How does an antibody grip a helical surface where acidic and basic side chains crowd among leucines and a phenylalanine? Nonpolar groups gain from being covered, whereas charged groups are costly to bury without a partner. That is the problem posed by this site on a bacterial DUF465 domain-containing protein. All structures here are computed, and every binding verdict comes from assessing a modelled interface rather than from measurement.

Target sequence: MEQSATASLKEHLLATNDEYRELARQHQEFEARLSELTSLSYPTEEEILEESLLKKKKLLLKDKMEAIMSRYKRQVVGK

Starting antibody Fv: VH: EVQLQQSGPELVKPGASVKVSCKASGYTFTDYGMYWVKQNHGESLEWIAYIEPKYSKTFYNQKFQGKATVTLDKSSSTAFMHLNSLTSEDSAVYYCARDDHEQLFWGQGTLVTVSA VL: QAVVTQESALTTSPGETVTLTCRSSTGAVTTFNFANWVQEKPDHLFSGLIGVTTLRGPGVPARFSGSLTGDKAVLTITGAQTEDEAIYFCALEYGAHLVFGGGTKLTVL

Structure prediction before any mutation:
Amino acid sequence: MEQSATASLKEHLLATNDEYRELARQHQEFEARLSELTSLSYPTEEEILEESLLKKKKLLLKDKMEAIMSRYKRQVVGK
Amino acid sequence: EVQLQQSGPELVKPGASVKVSCKASGYTFTDYGMYWVKQNHGESLEWIAYIEPKYSKTFYNQKFQGKATVTLDKSSSTAFMHLNSLTSEDSAVYYCARDDHEQLFWGQGTLVTVSA
Amino acid sequence: QAVVTQESALTTSPGETVTLTCRSSTGAVTTFNFANWVQEKPDHLFSGLIGVTTLRGPGVPARFSGSLTGDKAVLTITGAQTEDEAIYFCALEYGAHLVFGGGTKLTVL
């Protein structure tokens, strides 16, 4: 039930919150680029660095999205 | 609290070398990379180098290859930039800046003055 | 090497919204340039504001926002305040390289 309610809240935020939508768009772009980088057989030093940095940045985007969701829940539930 | 404490101002003669230090505290030193940046006479900012402590990798702006060498000492959580063969064009304020992938956190700057 | 271009100066008034832009000579600014915005106040006091195009750092006022608009990275100050008078640099990443714009001097009258 918590996961189903969370999925519904994500859909709502994508439709109504510009900041959340932009974070989600960037997160998807980073996932796509990471998939390309992890498929390389002989990555250069710069590609190894890019992969490491993108993983950290993707996690930051996810954390920001979760913070927005938490703020929304507090405002709706009776914060 | 994150802090980047840089070494004090340097007044040196042409042809000398200088070593600028940047001591980090308030975070795990090896979790984040660090930029070195030159501010030319209160004007433009130029990237000098990036050091990634996890892989011990340093990436240089080609303009500063041969001029700058960046190293680190993990045990003291300190980064160093060595500038050699100084000329008046090297007179500037030099900064370290930690990249936590959310924003840059800047040291206070180190003034280097090259004067005959 | 890429050249990053910003307005040299802008003037605004307290309470107004002002937009600073950041362009790349290599083409449109993308999310993979990870635009950073940095504020310089008198005596070389540098503070990071925005990283990864849109991420506001801890303690950075909510009136600062970063975005991509058209081919540019954009810093928007919604409801400018007198203490926002400063020089604002954008920086774009190109691999491990970081390229700074020339800075925008913002005057708040």

Numbering is sequential along each chain. Antibody residues are marked heavy or light, and all others belong to the target. Each candidate is made from and compared with the baseline, the best design so far.

## Candidate 1

What does light V52D, in CDR-L2, do?

Prediction: It gives a poorer predicted binder. Valine lies against target F30 and K57, whereas aspartate leaves both and only grazes L60. Light F32 also loses target L54, and light E93 loses its salt bridge to K57. A carboxylate probably suits this partly nonpolar spot badly, even with a lysine nearby. The baseline stays.

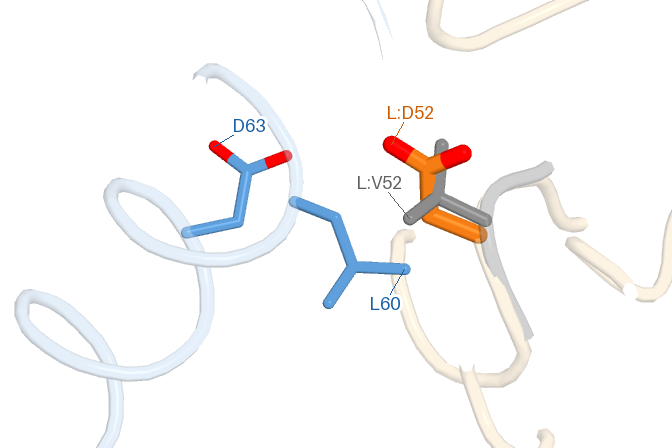
Light V52D near target L60 and D63, with the old binder laid onto the new pose (old side chain gray, new orange, target blue). Dashes in these pictures mark polar contacts in a single prediction; some don't hold up in repeat predictions, and the text doesn't count them.

## Candidate 2

How do light T31M and F32W, neighbors in CDR-L1, fare together?

Prediction: They come out level with the baseline and are not kept. Methionine gives up threonine's hydrogen bond to target E29 but rests against Q26, E29 and F30. Tryptophan covers the same E29, F30, R33 and L54 as phenylalanine, while heavy H101 loses target K56. The extra bulk seems to buy nothing overall.

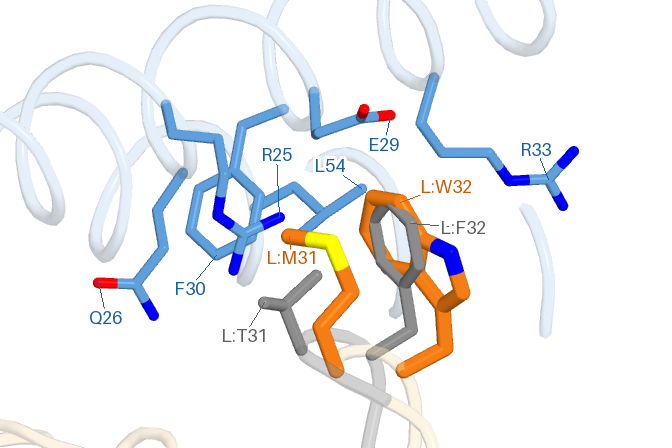
Light T31M and F32W beside target Q26, E29, F30, R33 and L54.

## Candidate 3

What follows from heavy E102Y in CDR-H3 with light F32A in CDR-L1?

Prediction: The predicted effect is strongly negative, and the pair is dropped. No reliable binding arrangement emerges. In the baseline, heavy E102 touches target L60 and pairs with K64, while light F32 covers the patch around F30. Tyrosine removes the charge and alanine removes the ring, so either could be responsible.

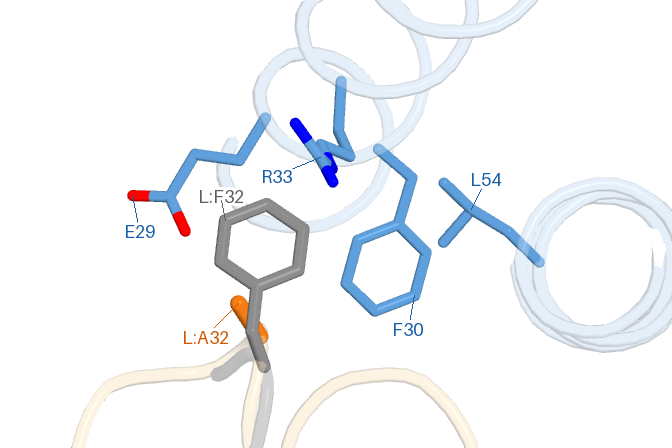
Light F32A with target E29, F30, R33 and L54.

## Candidate 4

What happens with light F34V in CDR-L1 and light A96V in CDR-L3?

Prediction: This is a better predicted binder and becomes the baseline. Light A96 only brushes target L49, but valine reaches E46, L49 and E50. Light V34 keeps target K57 while giving up F30 and L54, and light T31 picks up F30. Light F32 also loses L54, and light E93 its K57 salt bridge. Fuller packing around L49 may outweigh these losses, though neither mutation is tested alone.

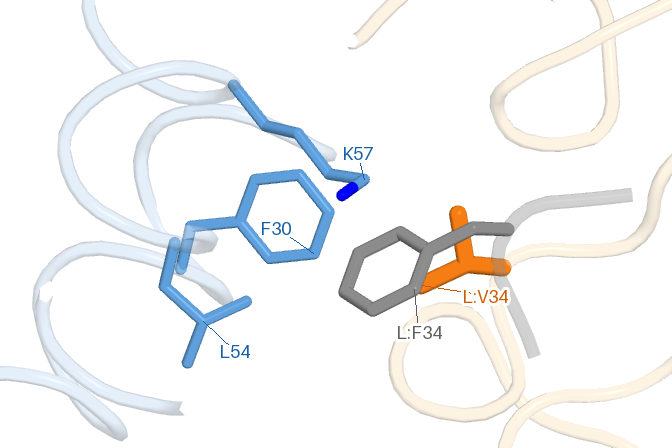
Light F34V beside target F30, L54 and K57.

## Candidate 5

How does the baseline respond to heavy E102P in CDR-H3 and light L55F in CDR-L2?

Prediction: The candidate comes out far behind and is set aside. Proline loses glutamate's contact with target L60 and its salt bridge to K64. Light L55 sits against target L60, L61 and K64, but phenylalanine meets L59, L60 and D63 as the antibody slides. Light T54 loses its hydrogen bond to target Q26, and light V96 leaves E50. Both mutations disturb the K64 region, so their effects cannot be separated.

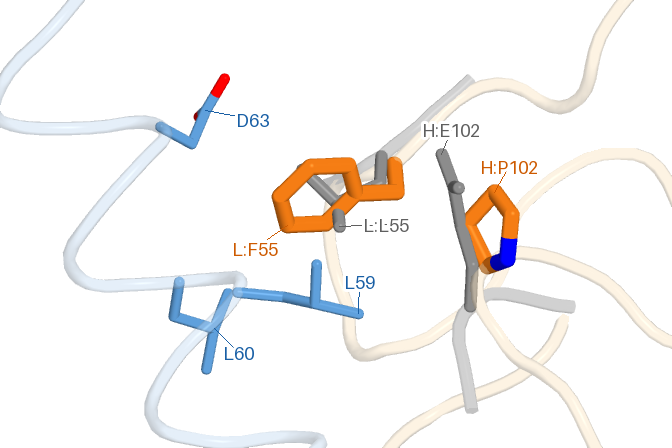
Heavy E102P and light L55F near target L59, L60 and D63, with the old binder laid onto the new pose.

## Candidate 6

What is the effect of light E93Y, in CDR-L3?

Prediction: It makes a much poorer predicted binder and is discarded. The glutamate is only marginally in contact with target K57, while tyrosine lies against K56 in a different binding arrangement. An acid near these lysines may help position the antibody even without a firm salt bridge.

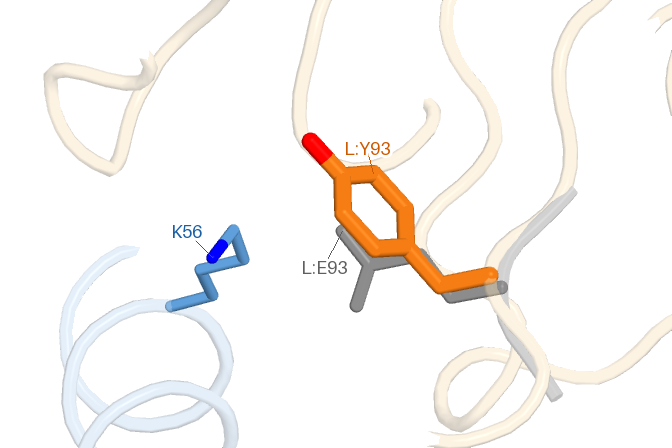
Light E93Y near target K56, with the old binder laid onto the new pose.

## Candidate 7

Where does light L55E, in CDR-L2, leave the design?

Prediction: It falls far behind the baseline, which stays, and the model finds no dependable placement on the target. Leucine fits against target L60, L61 and K64. Glutamate could in principle pair with the lysine, but it would put a charge against the leucines. This single mutation suggests that nonpolar fit matters more here.

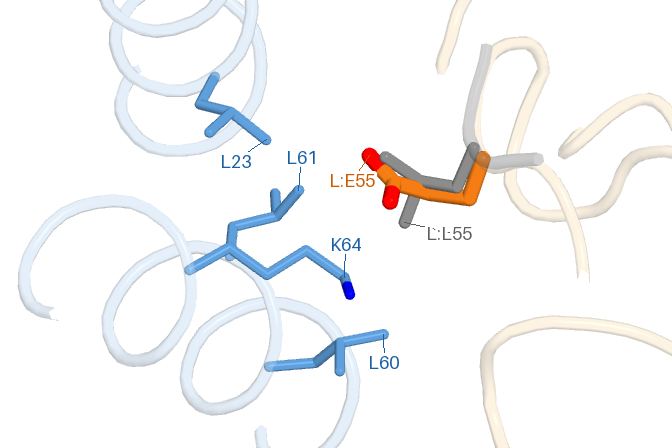
Light L55E laid onto the earlier design's pose, with target L23, L60, L61 and K64.

## Candidate 8

What do heavy F59Y in CDR-H2 and light T54Q in CDR-L2 do together?

Prediction: Their predicted effect is large and negative, so neither is kept. Heavy F59 covers target E45, E46 and L49, whereas tyrosine makes no lasting contact. Glutamine keeps threonine's contact with target E22 but not its hydrogen bond to Q26. The antibody moves, pulling light L55 from target K64 and light V96 from E46 and E50. The added hydroxyl or the longer side chain could each spoil a close fit.

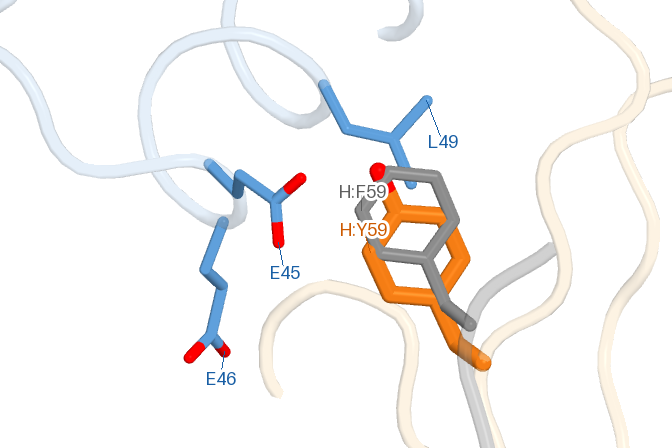
Heavy F59Y with target E45, E46 and L49.

## Candidate 9

How does heavy H101D in CDR-H3 fare with light V34F, a reversion in CDR-L1?

Prediction: The pair comes out behind and is dropped. Aspartate trades histidine's contact with target K56 for L60 and a salt bridge to K57. Light F34 regains target F30 and L54, and light F32 regains L54. However, heavy F59 loses target E45 and E46, and heavy E102 loses L60. The local gains apparently come at the expense of fit elsewhere.

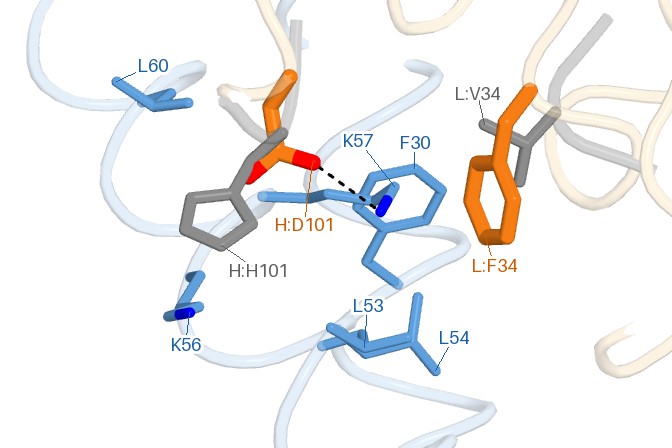
Heavy H101D and light V34F among target F30, L54, K56, K57 and L60.

## Candidate 10

What results from heavy E102F in CDR-H3 with light E93W in CDR-L3?

Prediction: The result is a poorer predicted binder, leaving the baseline unchanged. Phenylalanine keeps target L60 but cannot form the salt bridge to K64, and tryptophan gives up glutamate's faint contact with K57. Removing acids from a lysine-rich stretch plausibly costs attraction. The contacts do not explain why this pair does less harm than light E93Y alone.

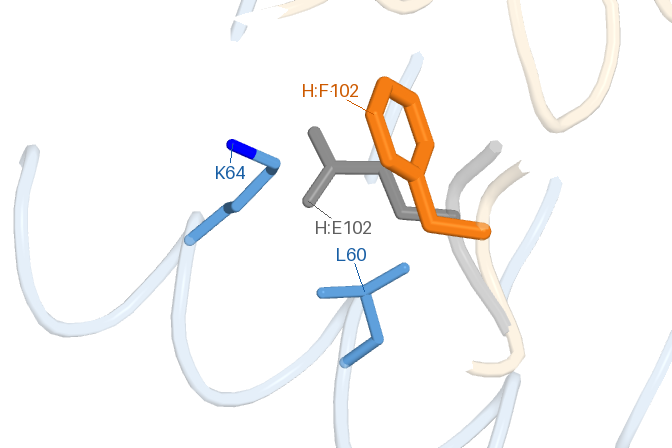
Heavy E102F beside target L60 and K64.

## Candidate 11

What do light V34E in CDR-L1 and light H97W in CDR-L3 bring?

Prediction: Their predicted effect is negative, and they are not carried forward. Glutamate adds contact with target F30 and a salt bridge to K57, but tryptophan loses histidine's hydrogen bond to E46. Heavy H101 moves from target K56 to K57, heavy F59 loses E46, and light L55 loses K64. As in candidate 9, a new salt bridge to K57 does not ensure an overall gain.

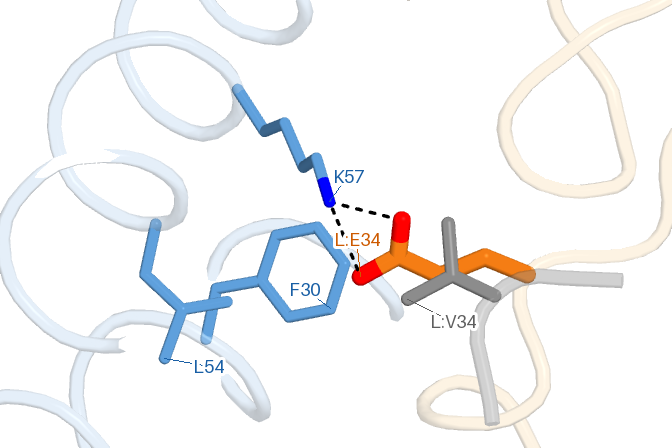
Light V34E with target F30, L54 and K57.

## Candidate 12

How do heavy E52K and F59I, both in CDR-H2, compare with the baseline?

Prediction: They come out far behind and are discarded. The antibody binds in a different arrangement. Glutamate skims target L49, while lysine touches I48 and sits near the like charge of K55. Isoleucine retains target E45 but loses the ring's contacts with E46 and L49. Repulsion and reduced coverage may both contribute.

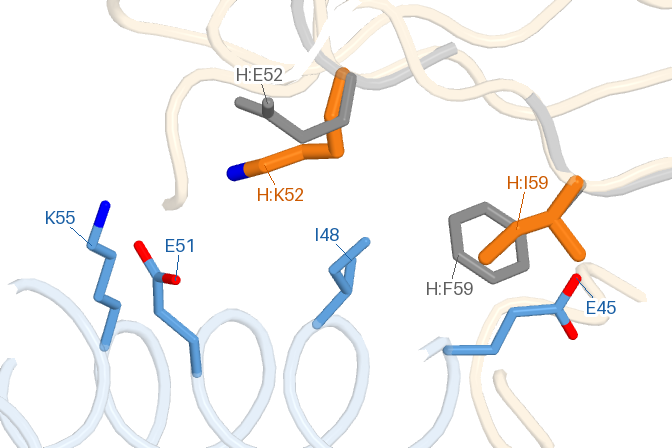
Heavy E52K and F59I near target E45, I48 and K55, with the old binder laid onto the new pose.

## Candidate 13

What happens when CDR-L2 carries light V52I and L55R?

Prediction: The design is a much poorer predicted binder, and the baseline stays. As the antibody shifts, isoleucine meets target L60 instead of F30. Arginine abandons leucine's place against target L60, L61 and K64 for a salt bridge to D63. This fits a preference for leucine at light 55, although light V52I may share the blame.

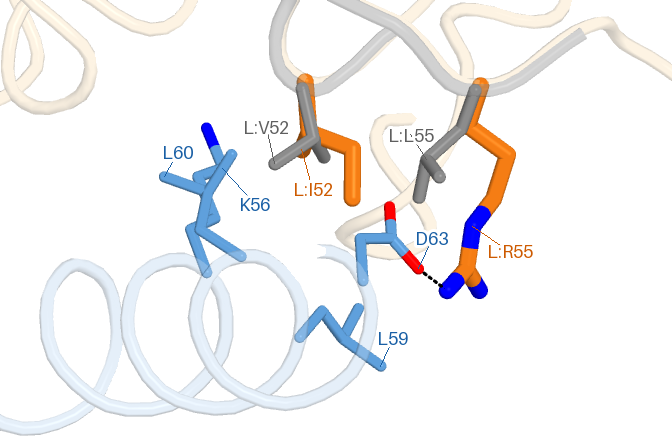
Light V52I and L55R near target L60 and D63, with the old binder laid onto the new pose.

## Candidate 14

What does heavy Y50R, in CDR-H2, do?

Prediction: It comes out ahead and becomes the baseline. Tyrosine lies against target L49, whereas arginine reaches L53, with no salt bridge seen. Its long, flexible side chain may cover a further leucine while heavy F59 and light V96 still attend to L49.

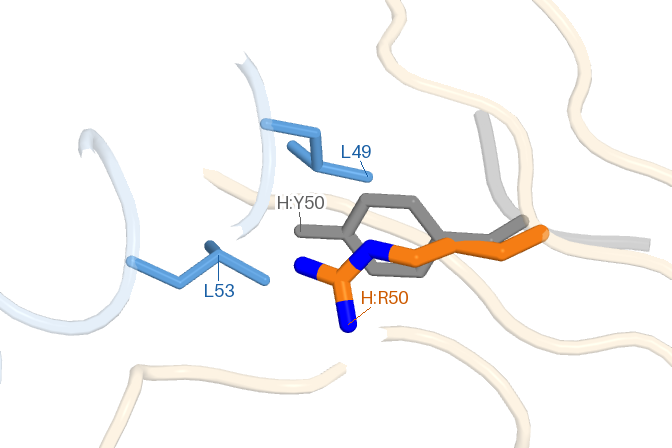
Heavy Y50R beside target L49 and L53.

## Candidate 15

How does heavy S56D, in CDR-H2, affect the design?

Prediction: The predicted effect is neutral, and the mutation is not kept. Neither serine nor aspartate makes persistent contact with the target, so the new charge presumably has little to act on.

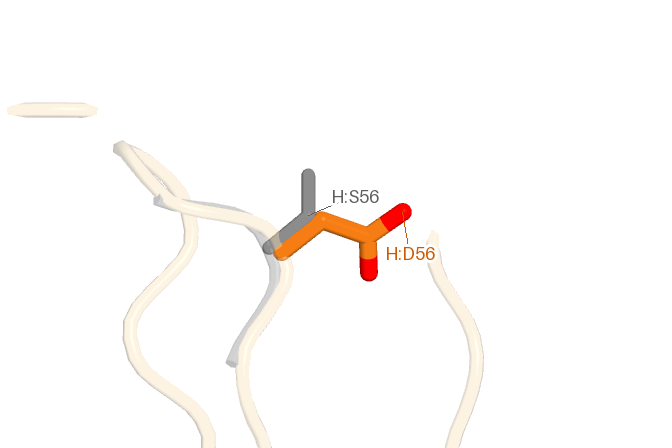
Heavy S56D, with no target residue close enough to draw.

## Candidate 16

What about heavy Y55D, in the same loop?

Prediction: It is about as good a predicted binder as the baseline, which stays. Neither side chain engages the target consistently. Nearby heavy K57 gains packing against target E45, but with no evident benefit.

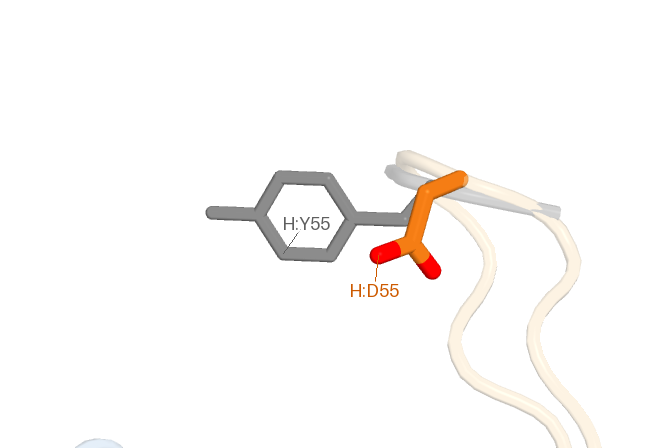
Heavy Y55D, with no target residue near enough to show.

## Candidate 17

What comes of combining heavy Y55D with light F32L in CDR-L1?

Prediction: The predicted effect is positive, and both mutations enter the baseline. Leucine keeps target F30 and R33 but releases E29, while light V34 gains F30. Heavy D55 again stays clear of the target, and heavy K57 again settles against E45. Since heavy Y55D alone is neutral, light F32L probably supplies the gain, at least in this pairing. A smaller nonpolar side chain may let the loop close around target F30.

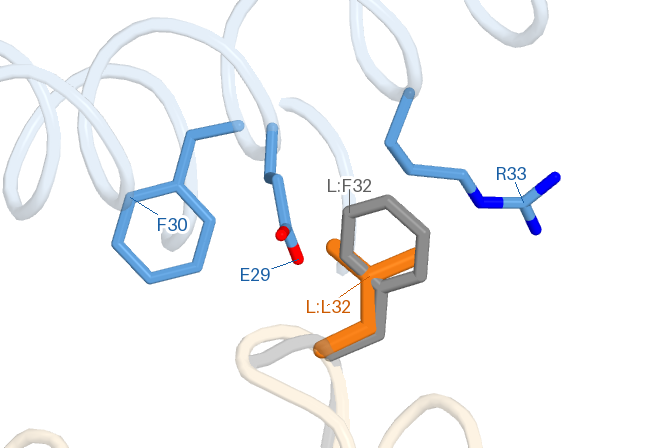
Light F32L beside target E29, F30 and R33.

## Candidate 18

How do heavy E52L in CDR-H2 and heavy D99N in CDR-H3 fare?

Prediction: They come out far behind and are dropped. Leucine touches target L49 just as glutamate does in this baseline, and asparagine loses aspartate's slight contact with target K57. Heavy R50 leaves target L53, heavy K57 loses its packing against E45, and light V34 leaves F30. The acids may support loop shape or attract the target's lysines, but their roles are not separated.

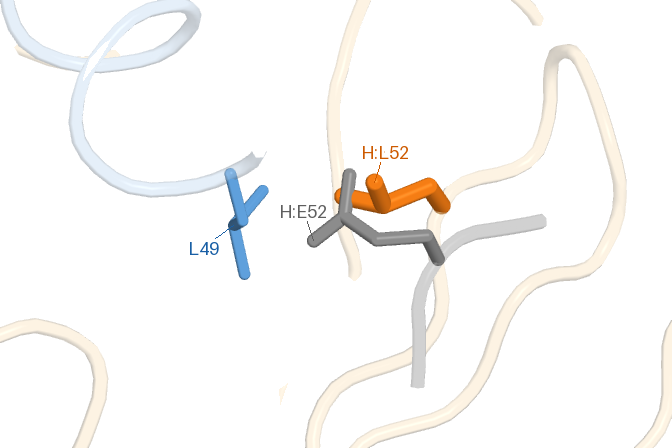
Heavy E52L next to target L49.

## What this target wants

The best design is candidate 17, a far better predicted binder than the start, with a confidently modelled interface. It carries heavy Y50R and Y55D and light F32L, F34V and A96V.

Final sequence: VH: EVQLQQSGPELVKPGASVKVSCKASGYTFTDYGMYWVKQNHGESLEWIARIEPKDSKTFYNQKFQGKATVTLDKSSSTAFMHLNSLTSEDSAVYYCARDDHEQLFWGQGTLVTVSA VL: QAVVTQESALTTSPGETVTLTCRSSTGAVTTLNVANWVQEKPDHLFSGLIGVTTLRGPGVPARFSGSLTGDKAVLTITGAQTEDEAIYFCALEYGVHLVFGGGTKLTVL

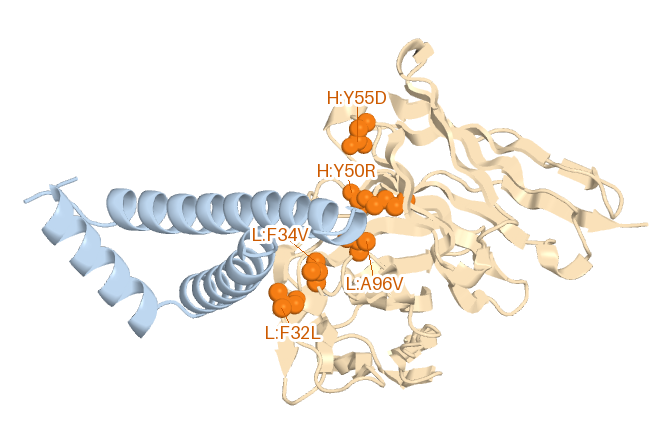
The final complex, with the target pale blue, the binder pale orange and side chains that differ from the start as orange spheres.

The predictions favor modest nonpolar side chains on the exposed hydrophobic patches: light L32, V34 and V52 around target F30, and light L55 against L60 and K64. Around target L49 they favor light V96 and the ring of heavy F59, with the long heavy R50 reaching L53.

Polar partners complete the modelled interface. Heavy K57 pairs with target E45 and heavy E102 with K64, while heavy H101 rests against K56. Light T31 hydrogen bonds to target R25 and E29, light T54 to Q26, and light H97 to E46. Many of these positions change only in pairs, so their individual worth is uncertain.

The predictions most clearly disfavor acids at light 52 and 55 and tyrosine at light 93. They also suggest keeping heavy E52 and D99, and avoiding new salt bridges that come at the cost of existing packing. Acids at heavy 55 or 56, away from the target, make little predicted difference on their own.